The target is a hemerythrin domain-containing protein from Wohlfahrtiimonas.

Target sequence: MKRDPRLIEFSREHHSALKLGLLIKNSDDLPLLIKEIKKAKGMLLNHFAEEETDLLSIMNEMNSPNLVAQFESDHKQLRAYLHQSELALDDVKAFGALLTSHSRFEEKELFQAIQAYWAETETGNQ

Starting nanobody binder, numbered sequentially along the chain: QVQLQESGGGLVQAGGSLRLSCAASGQTSSLGAMGWFRQAPGKEREFVALIVFLSGTTYYADSVQGRFTISRDNAETTVYLQMNSLKPEDTAVYYCAARYALSREYPSREYYWGQGTQVTVSS

Computed backbone of the complex, before any changes:
């Protein structure tokens, strides 16, 4: 299914997030993982900020409270991990798992629902 | 489109405080966020702070975390940047920025900018 142009850059950012999630899944090298998470922090926080800015009003118009709840809860938890001054390996593994599941939720559920909503509401007869 | 007007810049000694204001006018009803960027001479414009309107969530650059606070007057579509414990490194032109929620009318992921206000922190 074709990604709407308004969402393409978000999807490219999800690719980067999924690569980080995979690295975290496949390694127990805590110093390496902390370094990689710190490198990604700015991009991830910007990604969350822009998604919240750009997409929350659409999700509210869709009257999709379950999608909004998961989106906001995942962002809140991911931000909390990124702002921790100390991360144990268990914290890093939980962060990576959540980053992966969140990115897939957005690609497979949230963005599909948004695109369906736009297709219904932005037809040429509007 | 939105029009942004900054105010509150000026000269202040290190350790001091300033409060910047940005008033949005024009097409403001679809704004999703407002915030601040800054640009020092010879450097690229850098992010400072953002507030997301629907959630109230705030974001800060690491360099200003704990010193700067962004807030919003919901009634007027005005945002403020309280800048405390200012350092000479904070010297820059500060630009108000606004971003629309995505729609057919506003399909681009882009910021709209004010004219900027100078903040100068002397040692």
């Amino acid at each position: 299914m074709k990604r709407d142009p308004r969402l393409i850059e978000f999807s490219r950012e999800h690719h980067s997030a999924l690569k980080l999630g995979l690295l975290i899944k496949n390694s127990d090298d805590l110093p390496l993982l902390i370094k990689e998470i710190k490198k990604a922090k700015g991009m991830l926080l910007n990604h969350f900020a822009e998604e919240e800015t750009d997409l929350l009003s659409i999700m509210n118009e869709m009257n999709s409270p379950n999608l909004v709840a998961q989106f906001e809860s995942d962002h809140k938890q991911l931000r909390a991990y990124l702002h921790q001054s100390e991360l144990a390996l268990d914290d890093v593994k939980a962060f990576g798992a959540l980053l992966t599941s969140h990115s897939r939720f957005e690609e497979k559920e949230l963005f599909q629902a948004i695109q369906a909503y736009w297709a219904e509401t932005e037809t040429g007869n509007q | 489109q939105v029009q942004l007007q900054e105010s509150g810049g000026g000269l202040v000694q290190a350790g001091g405080s300033l409060r910047l204001s940005c008033a949005a006018s024009g097409q403001t009803s679809s704004l999703g966020a407002m915030g601040w960027f800054r640009q020092a001479p010879g450097k690229e414009r850098e992010f400072v702070a953002l507030i997301v309107f629907l959630s109230g969530t705030t974001y800060y650059a690491d360099s200003v975390q704990g010193r700067f606070t962004i807030s919003r007057d919901n009634a007027e579509t005005t945002v403020y940047l309280q800048m405390n414990s200012l350092k000479p490194e904070d010297t820059a032109v500060y630009y108000c920025a606004a971003r629309y929620a995505l729609s057919r009318e506003y399909p681009s992921r882009e910021y709209y900018w004010g004219q900027g206000t100078q903040v100068t922190v002397s040692s």

Every structure described here, and every rise, fall or lack of change in affinity, is a computational estimate rather than a measurement.

The first mutant changes Arg99 to Pro in CDR3 of the starting binder and is expected to reduce affinity greatly. The arginine lies against target Glu50 and Thr53 and forms salt bridges with target Glu50 and Asp54. The mutant cannot be placed reliably on the target, so its contacts are unknown. Proline restricts the backbone and lacks an amide hydrogen, which may distort the base of the loop. The starting design remains the running best.

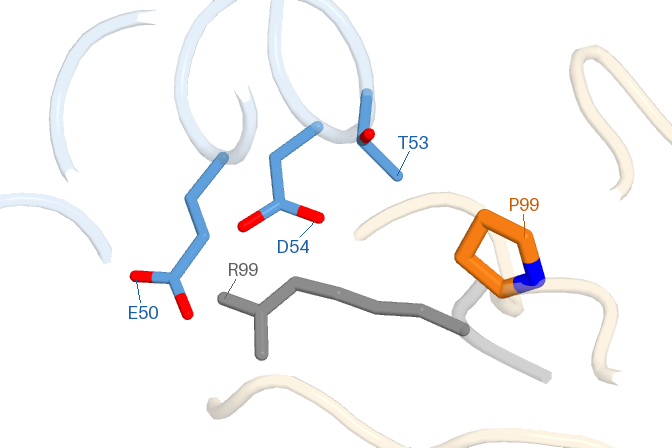
Arg99 to Pro near target Glu50, Thr53 and Asp54, with the old side chain in gray, the new one in orange and target residues in blue. Here and below, any dashes link polar atoms that lie close in one sampled model; the text follows the consensus of the predictions, so the two can differ.

Gly32 to Ala, in CDR1, gives a large predicted loss. The glycine only grazes target Thr53, whereas the alanine rests against it, and binder Tyr59 loses contact with target Leu45. Even a methyl group may shift the binder here, or the loop may need a backbone shape that glycine adopts most easily.

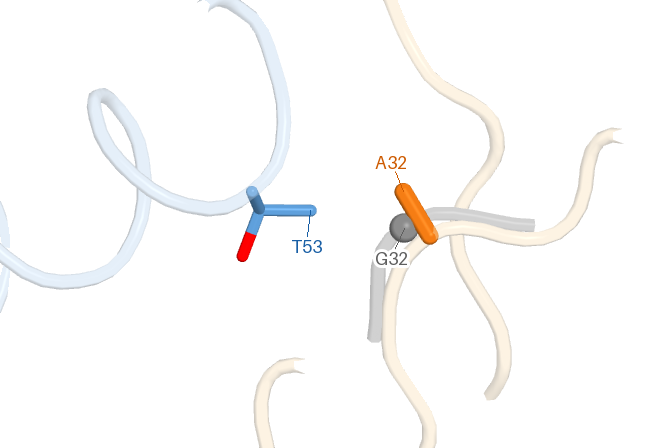
Gly32 to Ala beside target Thr53.

Predicted affinity decreases sharply with Ser55 to Glu in CDR2. The serine makes only faint contact with target Glu52, Leu56 and Glu72. The glutamate leans on Leu56 but brings its negative charge close to that of Glu72, and this repulsion probably outweighs the added packing.

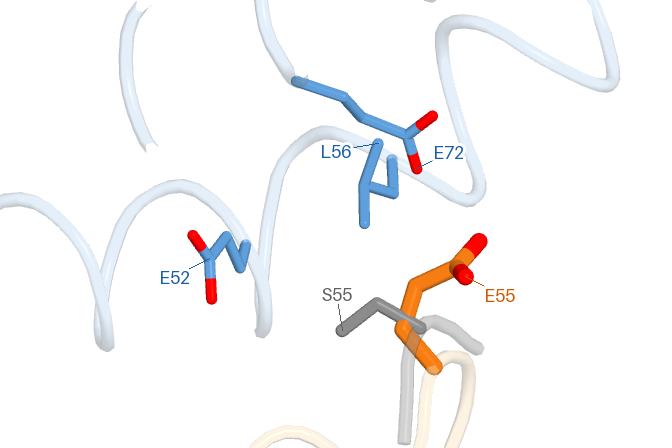
Ser55 to Glu with target Glu52, Leu56 and Glu72.

Leu54 to Met, also in CDR2, leaves predicted affinity essentially unchanged. Both side chains sit against target Leu56 and Ser57. They are hydrophobic and similar in volume, so either seems able to cover this patch. The running best keeps leucine.

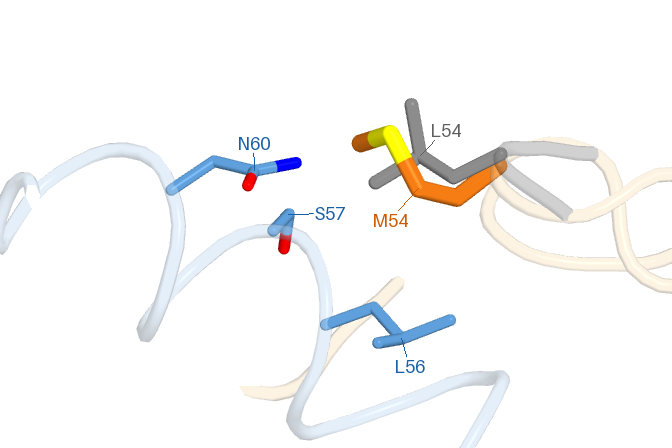
Leu54 to Met with target Leu56, Ser57 and Asn60.

A large predicted loss follows Gly32 to His in CDR1. Where glycine hardly reaches target Thr53, histidine presses against it and hydrogen bonds to its backbone. Nearby contacts rearrange: binder Ala33 leaves Thr53, binder Val52 moves from target Glu52 to Thr53, and binder Leu54 leaves target Leu56. The new hydrogen bond appears to come at the cost of the surrounding fit.

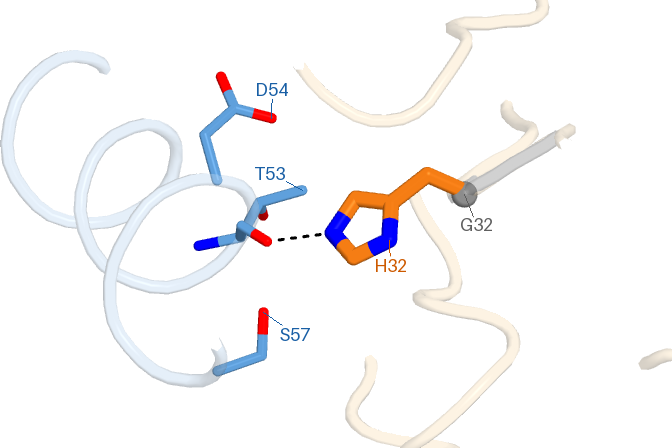
Gly32 to His near target Thr53, Asp54 and Ser57, with the old binder superimposed on the new pose.

Arg104 to Met, in CDR3, is expected to have little effect on affinity and is not retained. The arginine lies along target Glu122 and hydrogen bonds to its backbone. Methionine keeps the packing without the bond, suggesting that neither the bond nor the positive charge contributes much.

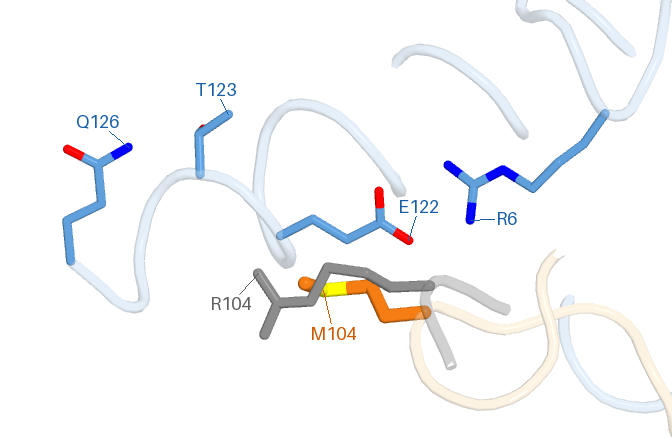
Arg104 to Met with target Arg6, Glu122, Thr123 and Gln126.

The CDR2 mutation Thr57 to Leu is expected to reduce affinity. Threonine just brushes target Glu52 and Arg79, while leucine makes fuller contact with Arg79. Both target residues are charged and hydrogen bond to binder Tyr59, so a larger nonpolar group may be a poor neighbor for this polar cluster.

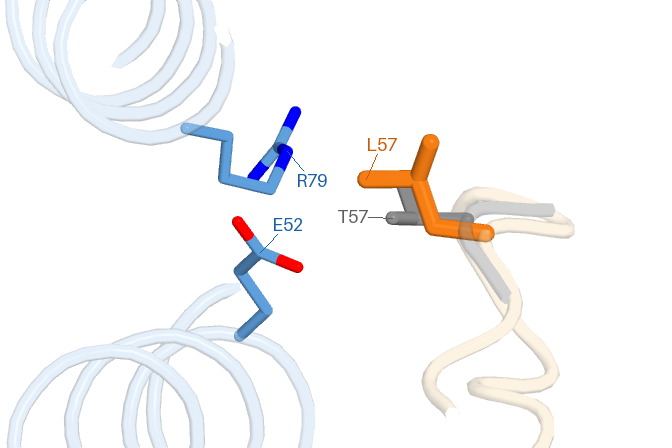
Thr57 to Leu beside target Glu52 and Arg79.

With Arg99 to Gly in CDR3, predicted affinity decreases steeply. Glycine has no side chain to replace the arginine's contacts with target Glu50, Thr53 and Asp54, and no dependable binding pose emerges. Glycine loosens a backbone whereas proline constrains it, but either might unsettle the base of CDR3. These mutants therefore do not establish that the salt bridges are needed.

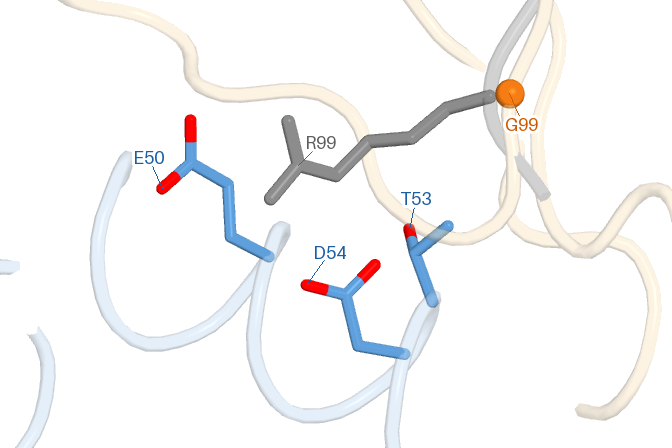
Arg99 to Gly near target Glu50, Thr53 and Asp54, with the mutant superimposed on the earlier design's pose.

Tyr111 to Arg, in CDR3, is predicted to be neutral and is not carried forward. The tyrosine has marginal contact with target Glu50, and the arginine settles on no target residue despite its complementary charge. Binder Arg109 gains a salt bridge with target Glu9, while binder Arg99 loses its packing against target Thr53. These changes may offset each other.

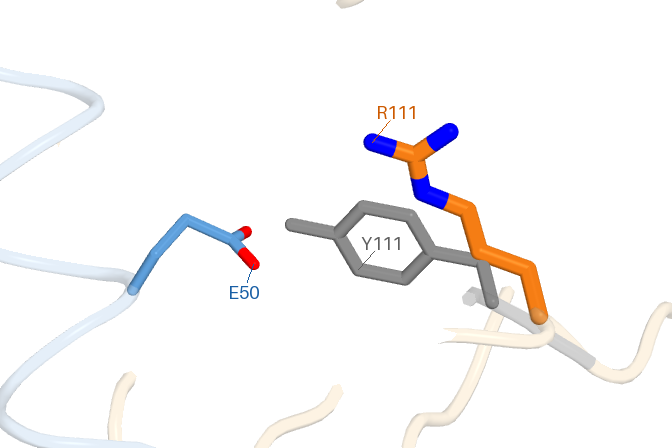
Tyr111 to Arg near target Glu50.

Predicted affinity holds roughly steady with Arg104 to Asp in CDR3. The aspartate still touches target Glu122, but it loses the backbone hydrogen bond and places like charges close together. Tolerance of both methionine and a charge reversal suggests that this contact is peripheral, perhaps with enough solvent around it to soften the repulsion. Arginine stays in the running best.

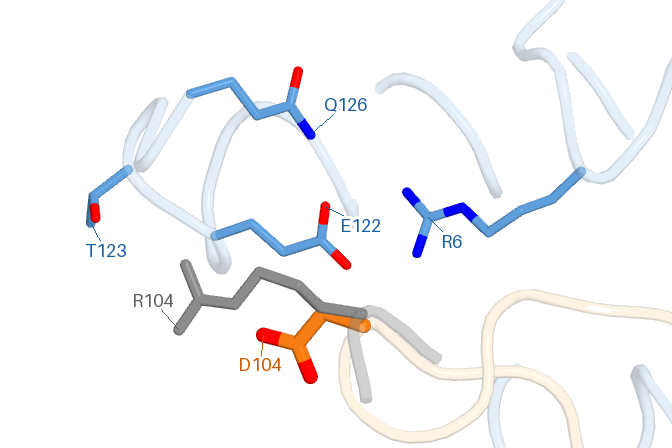
Arg104 to Asp with target Arg6, Glu122, Thr123 and Gln126.

Tyr111 to His, in CDR3, brings a predicted loss. Histidine, like tyrosine, only skims target Glu50. The contacts do not explain the decrease, particularly since arginine is tolerated at this position.

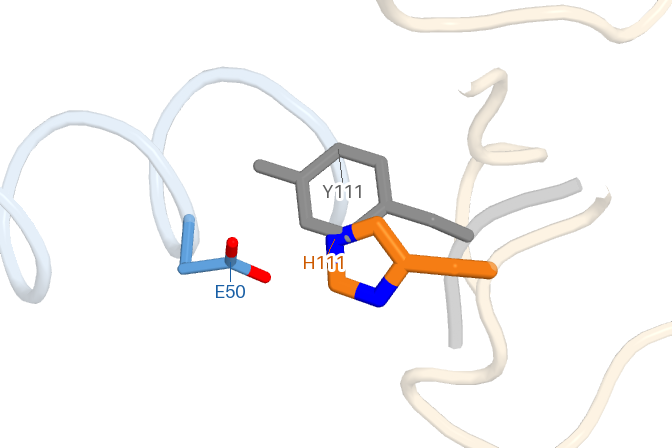
Tyr111 to His near target Glu50.

No appreciable change in affinity is predicted for Tyr100 to Phe in CDR3. Either ring makes only glancing contact with target Asp54, so the tyrosine hydroxyl seems to add little to the interface. The mutation is not kept.

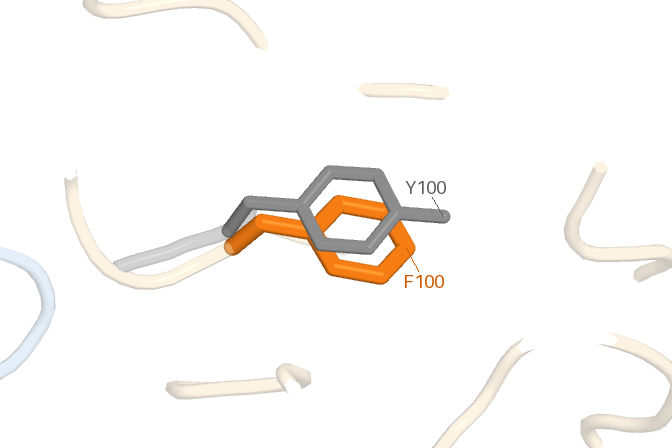
Tyr100 to Phe, with no target residue close enough to be drawn.

Changing Arg109 to Tyr in CDR3 is expected to reduce affinity substantially. The arginine lies against target Glu9 and Phe10 and forms salt bridges with target Glu13 and Glu50. Tyrosine keeps only the contact with Glu9, and added packing between binder framework residue Asp62 and target Lys41 does not compensate. The likely cause is the removal of a positive charge from an acidic patch.

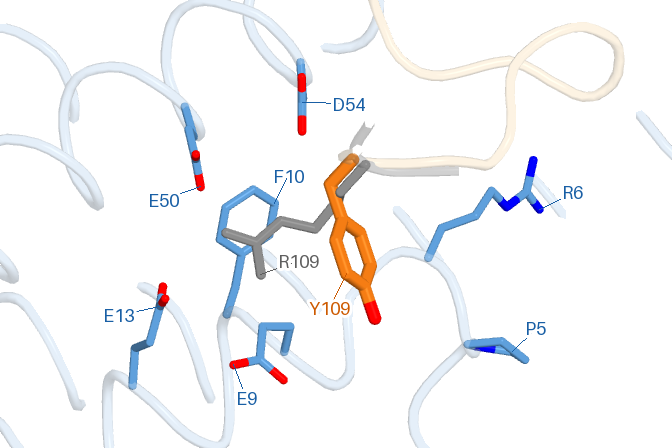
Arg109 to Tyr among target residues including Glu9, Phe10, Glu13 and Glu50.

Predicted affinity decreases with Gly32 to Gln in CDR1. Glutamine turns the glycine's faint contact with target Thr53 into direct packing, and binder Arg109 gains a salt bridge with target Glu9. The penalty is milder than for alanine or histidine, so it does not simply track size. That all these replacements fare worse points to a preference for glycine itself, possibly for its backbone freedom.

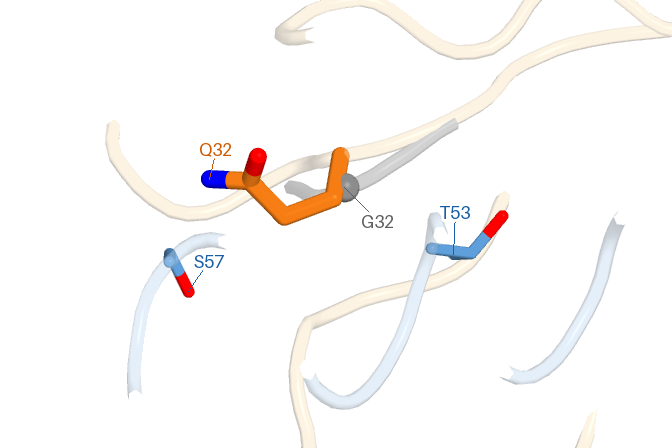
Gly32 to Gln beside target Thr53 and Ser57.

Arg109 to Phe, in CDR3, produces a large predicted loss. The ring rests on target Arg6, giving up the arginine's packing with target Glu9 and Phe10 and its salt bridges with Glu13 and Glu50. Binder Arg104 gains a hydrogen bond to the backbone of target Thr121, but this is not enough. As with tyrosine, an uncharged ring appears unable to replace a cation among these carboxylates.

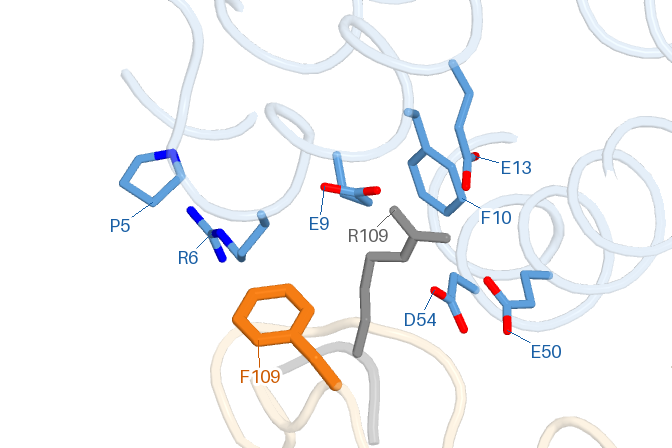
Arg109 to Phe among target residues including Arg6, Glu9, Phe10, Glu13 and Glu50.

Val52 to Ile, in CDR2, is expected to enhance affinity. Valine contacts target Glu52, whereas isoleucine also reaches target Ala49 and Thr53. Binder Tyr59 now packs against Glu52 as well as hydrogen bonding to it. Isoleucine keeps valine's branched shape and adds a carbon, which probably fills space along the target helix without displacing its neighbors. This mutant becomes the running best.

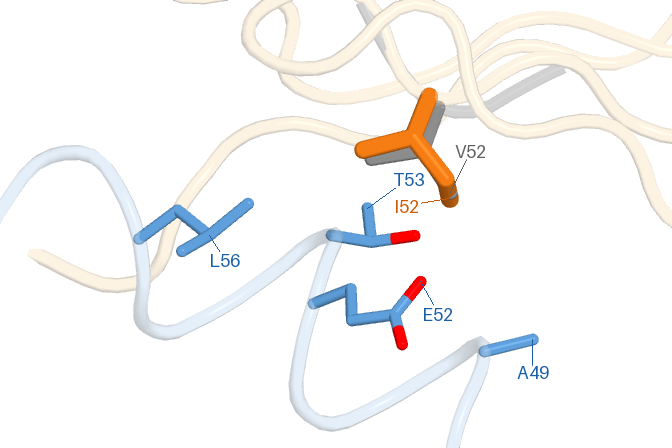
Val52 to Ile with target Ala49, Glu52, Thr53 and Leu56.

Added to the Ile52 design, Ala101 to Ser in CDR3 leaves predicted affinity about level. Alanine lightly touches target Thr53, Asp54 and Ser57, and serine forms a hydrogen bond to the Thr53 backbone. Binder Ser103 gains a backbone hydrogen bond to target Arg6, while binder Tyr59 loses contact with target Leu45. The new bonds may do little more than replace bonds to water and offset the lost packing. The running best keeps alanine.

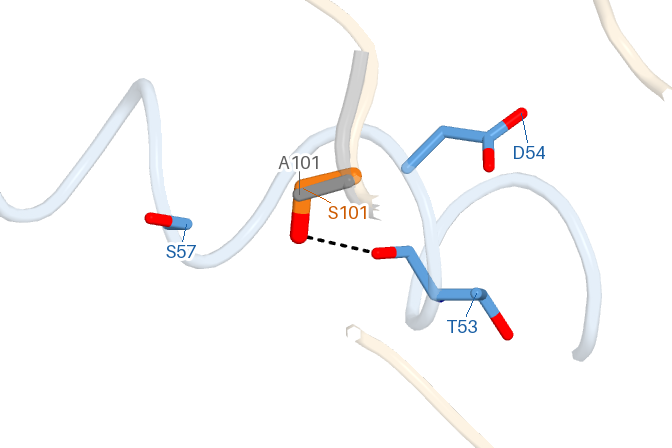
Ala101 to Ser with target Thr53, Asp54 and Ser57.

Arg99 to Leu, in CDR3 of the Ile52 design, gives a predicted gain. Leucine retains the packing against target Thr53 but gives up the arginine's contact with target Glu50 and its salt bridges to Glu50 and Asp54. Binder Arg109 leaves target Glu9 and Phe10 to lie against Glu50, and in the resulting complex it pairs with both Glu50 and Asp54. Binder Arg104 adds a hydrogen bond to the backbone of target Thr121, and binder Pro107 loses contact with target Arg6.

A plausible reading is that leucine supports the loop and covers Thr53 while Arg109 takes over the acidic partners. Proline and glycine may fail to give that support, although they were tested with valine at binder position 52. This mutant becomes the running best.

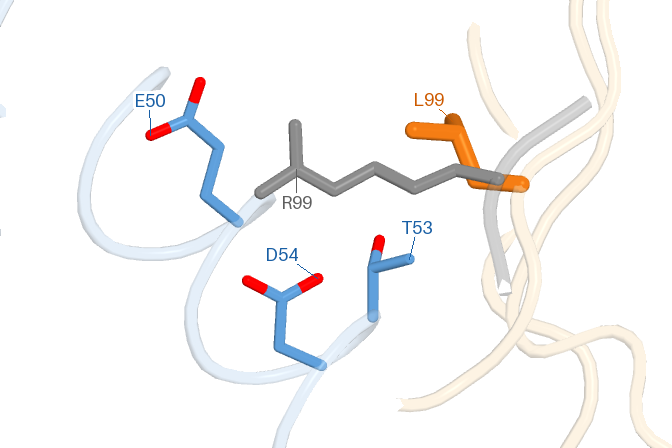
Arg99 to Leu with target Glu50, Thr53 and Asp54.

The best design overall combines Val52 to Ile with Arg99 to Leu. It has higher predicted affinity than the starting binder, and its interface is modelled with confidence.

Final binder sequence: QVQLQESGGGLVQAGGSLRLSCAASGQTSSLGAMGWFRQAPGKEREFVALIIFLSGTTYYADSVQGRFTISRDNAETTVYLQMNSLKPEDTAVYYCAALYALSREYPSREYYWGQGTQVTVSS

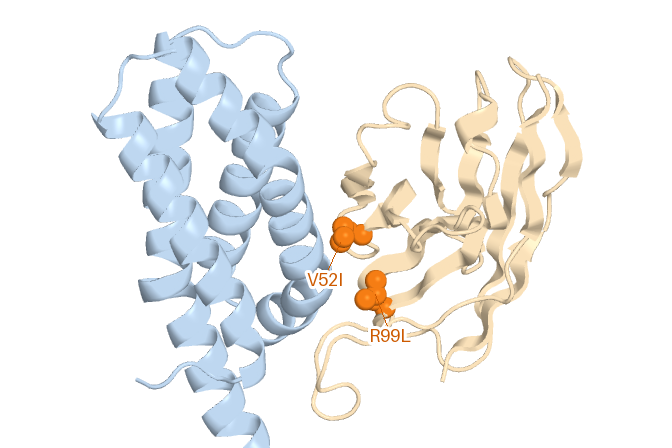
The final complex, with the target in pale blue, the binder in pale orange and the changed side chains, Ile52 and Leu99, as orange spheres.

The predictions favor a binder that covers the target's helical surface around Glu52 and Thr53 with close-fitting aliphatic side chains. Binder Ala33, Ile52 and Leu99 meet at target Thr53, and leucine or methionine at binder position 54 covers target Leu56 and Ser57. They also favor a positive charge near target Glu50 and Asp54, supplied by binder Arg109, for which aromatic rings are poor substitutes.

Other contacts persist from start to finish but were not tested by mutation. Binder Tyr59 lies across target Leu45, Phe48 and Ala49 and hydrogen bonds to target Glu52 and Arg79. Binder Leu102 rests on target Arg6 and Asp54, with a backbone hydrogen bond to the latter, and binder Asp62 pairs with target Lys41. Binder position 104, by contrast, is tested and accepts positive, neutral or negative side chains.

On the binder, the predictions argue against replacing Gly32, putting proline or glycine at 99, or placing an acidic residue at 55 near target Glu72. Leucine at 57 and histidine at 111 are also disfavored. An extra contact or hydrogen bond does not by itself raise predicted affinity, and the favored changes are modest nonpolar side chains at positions already engaged with the target.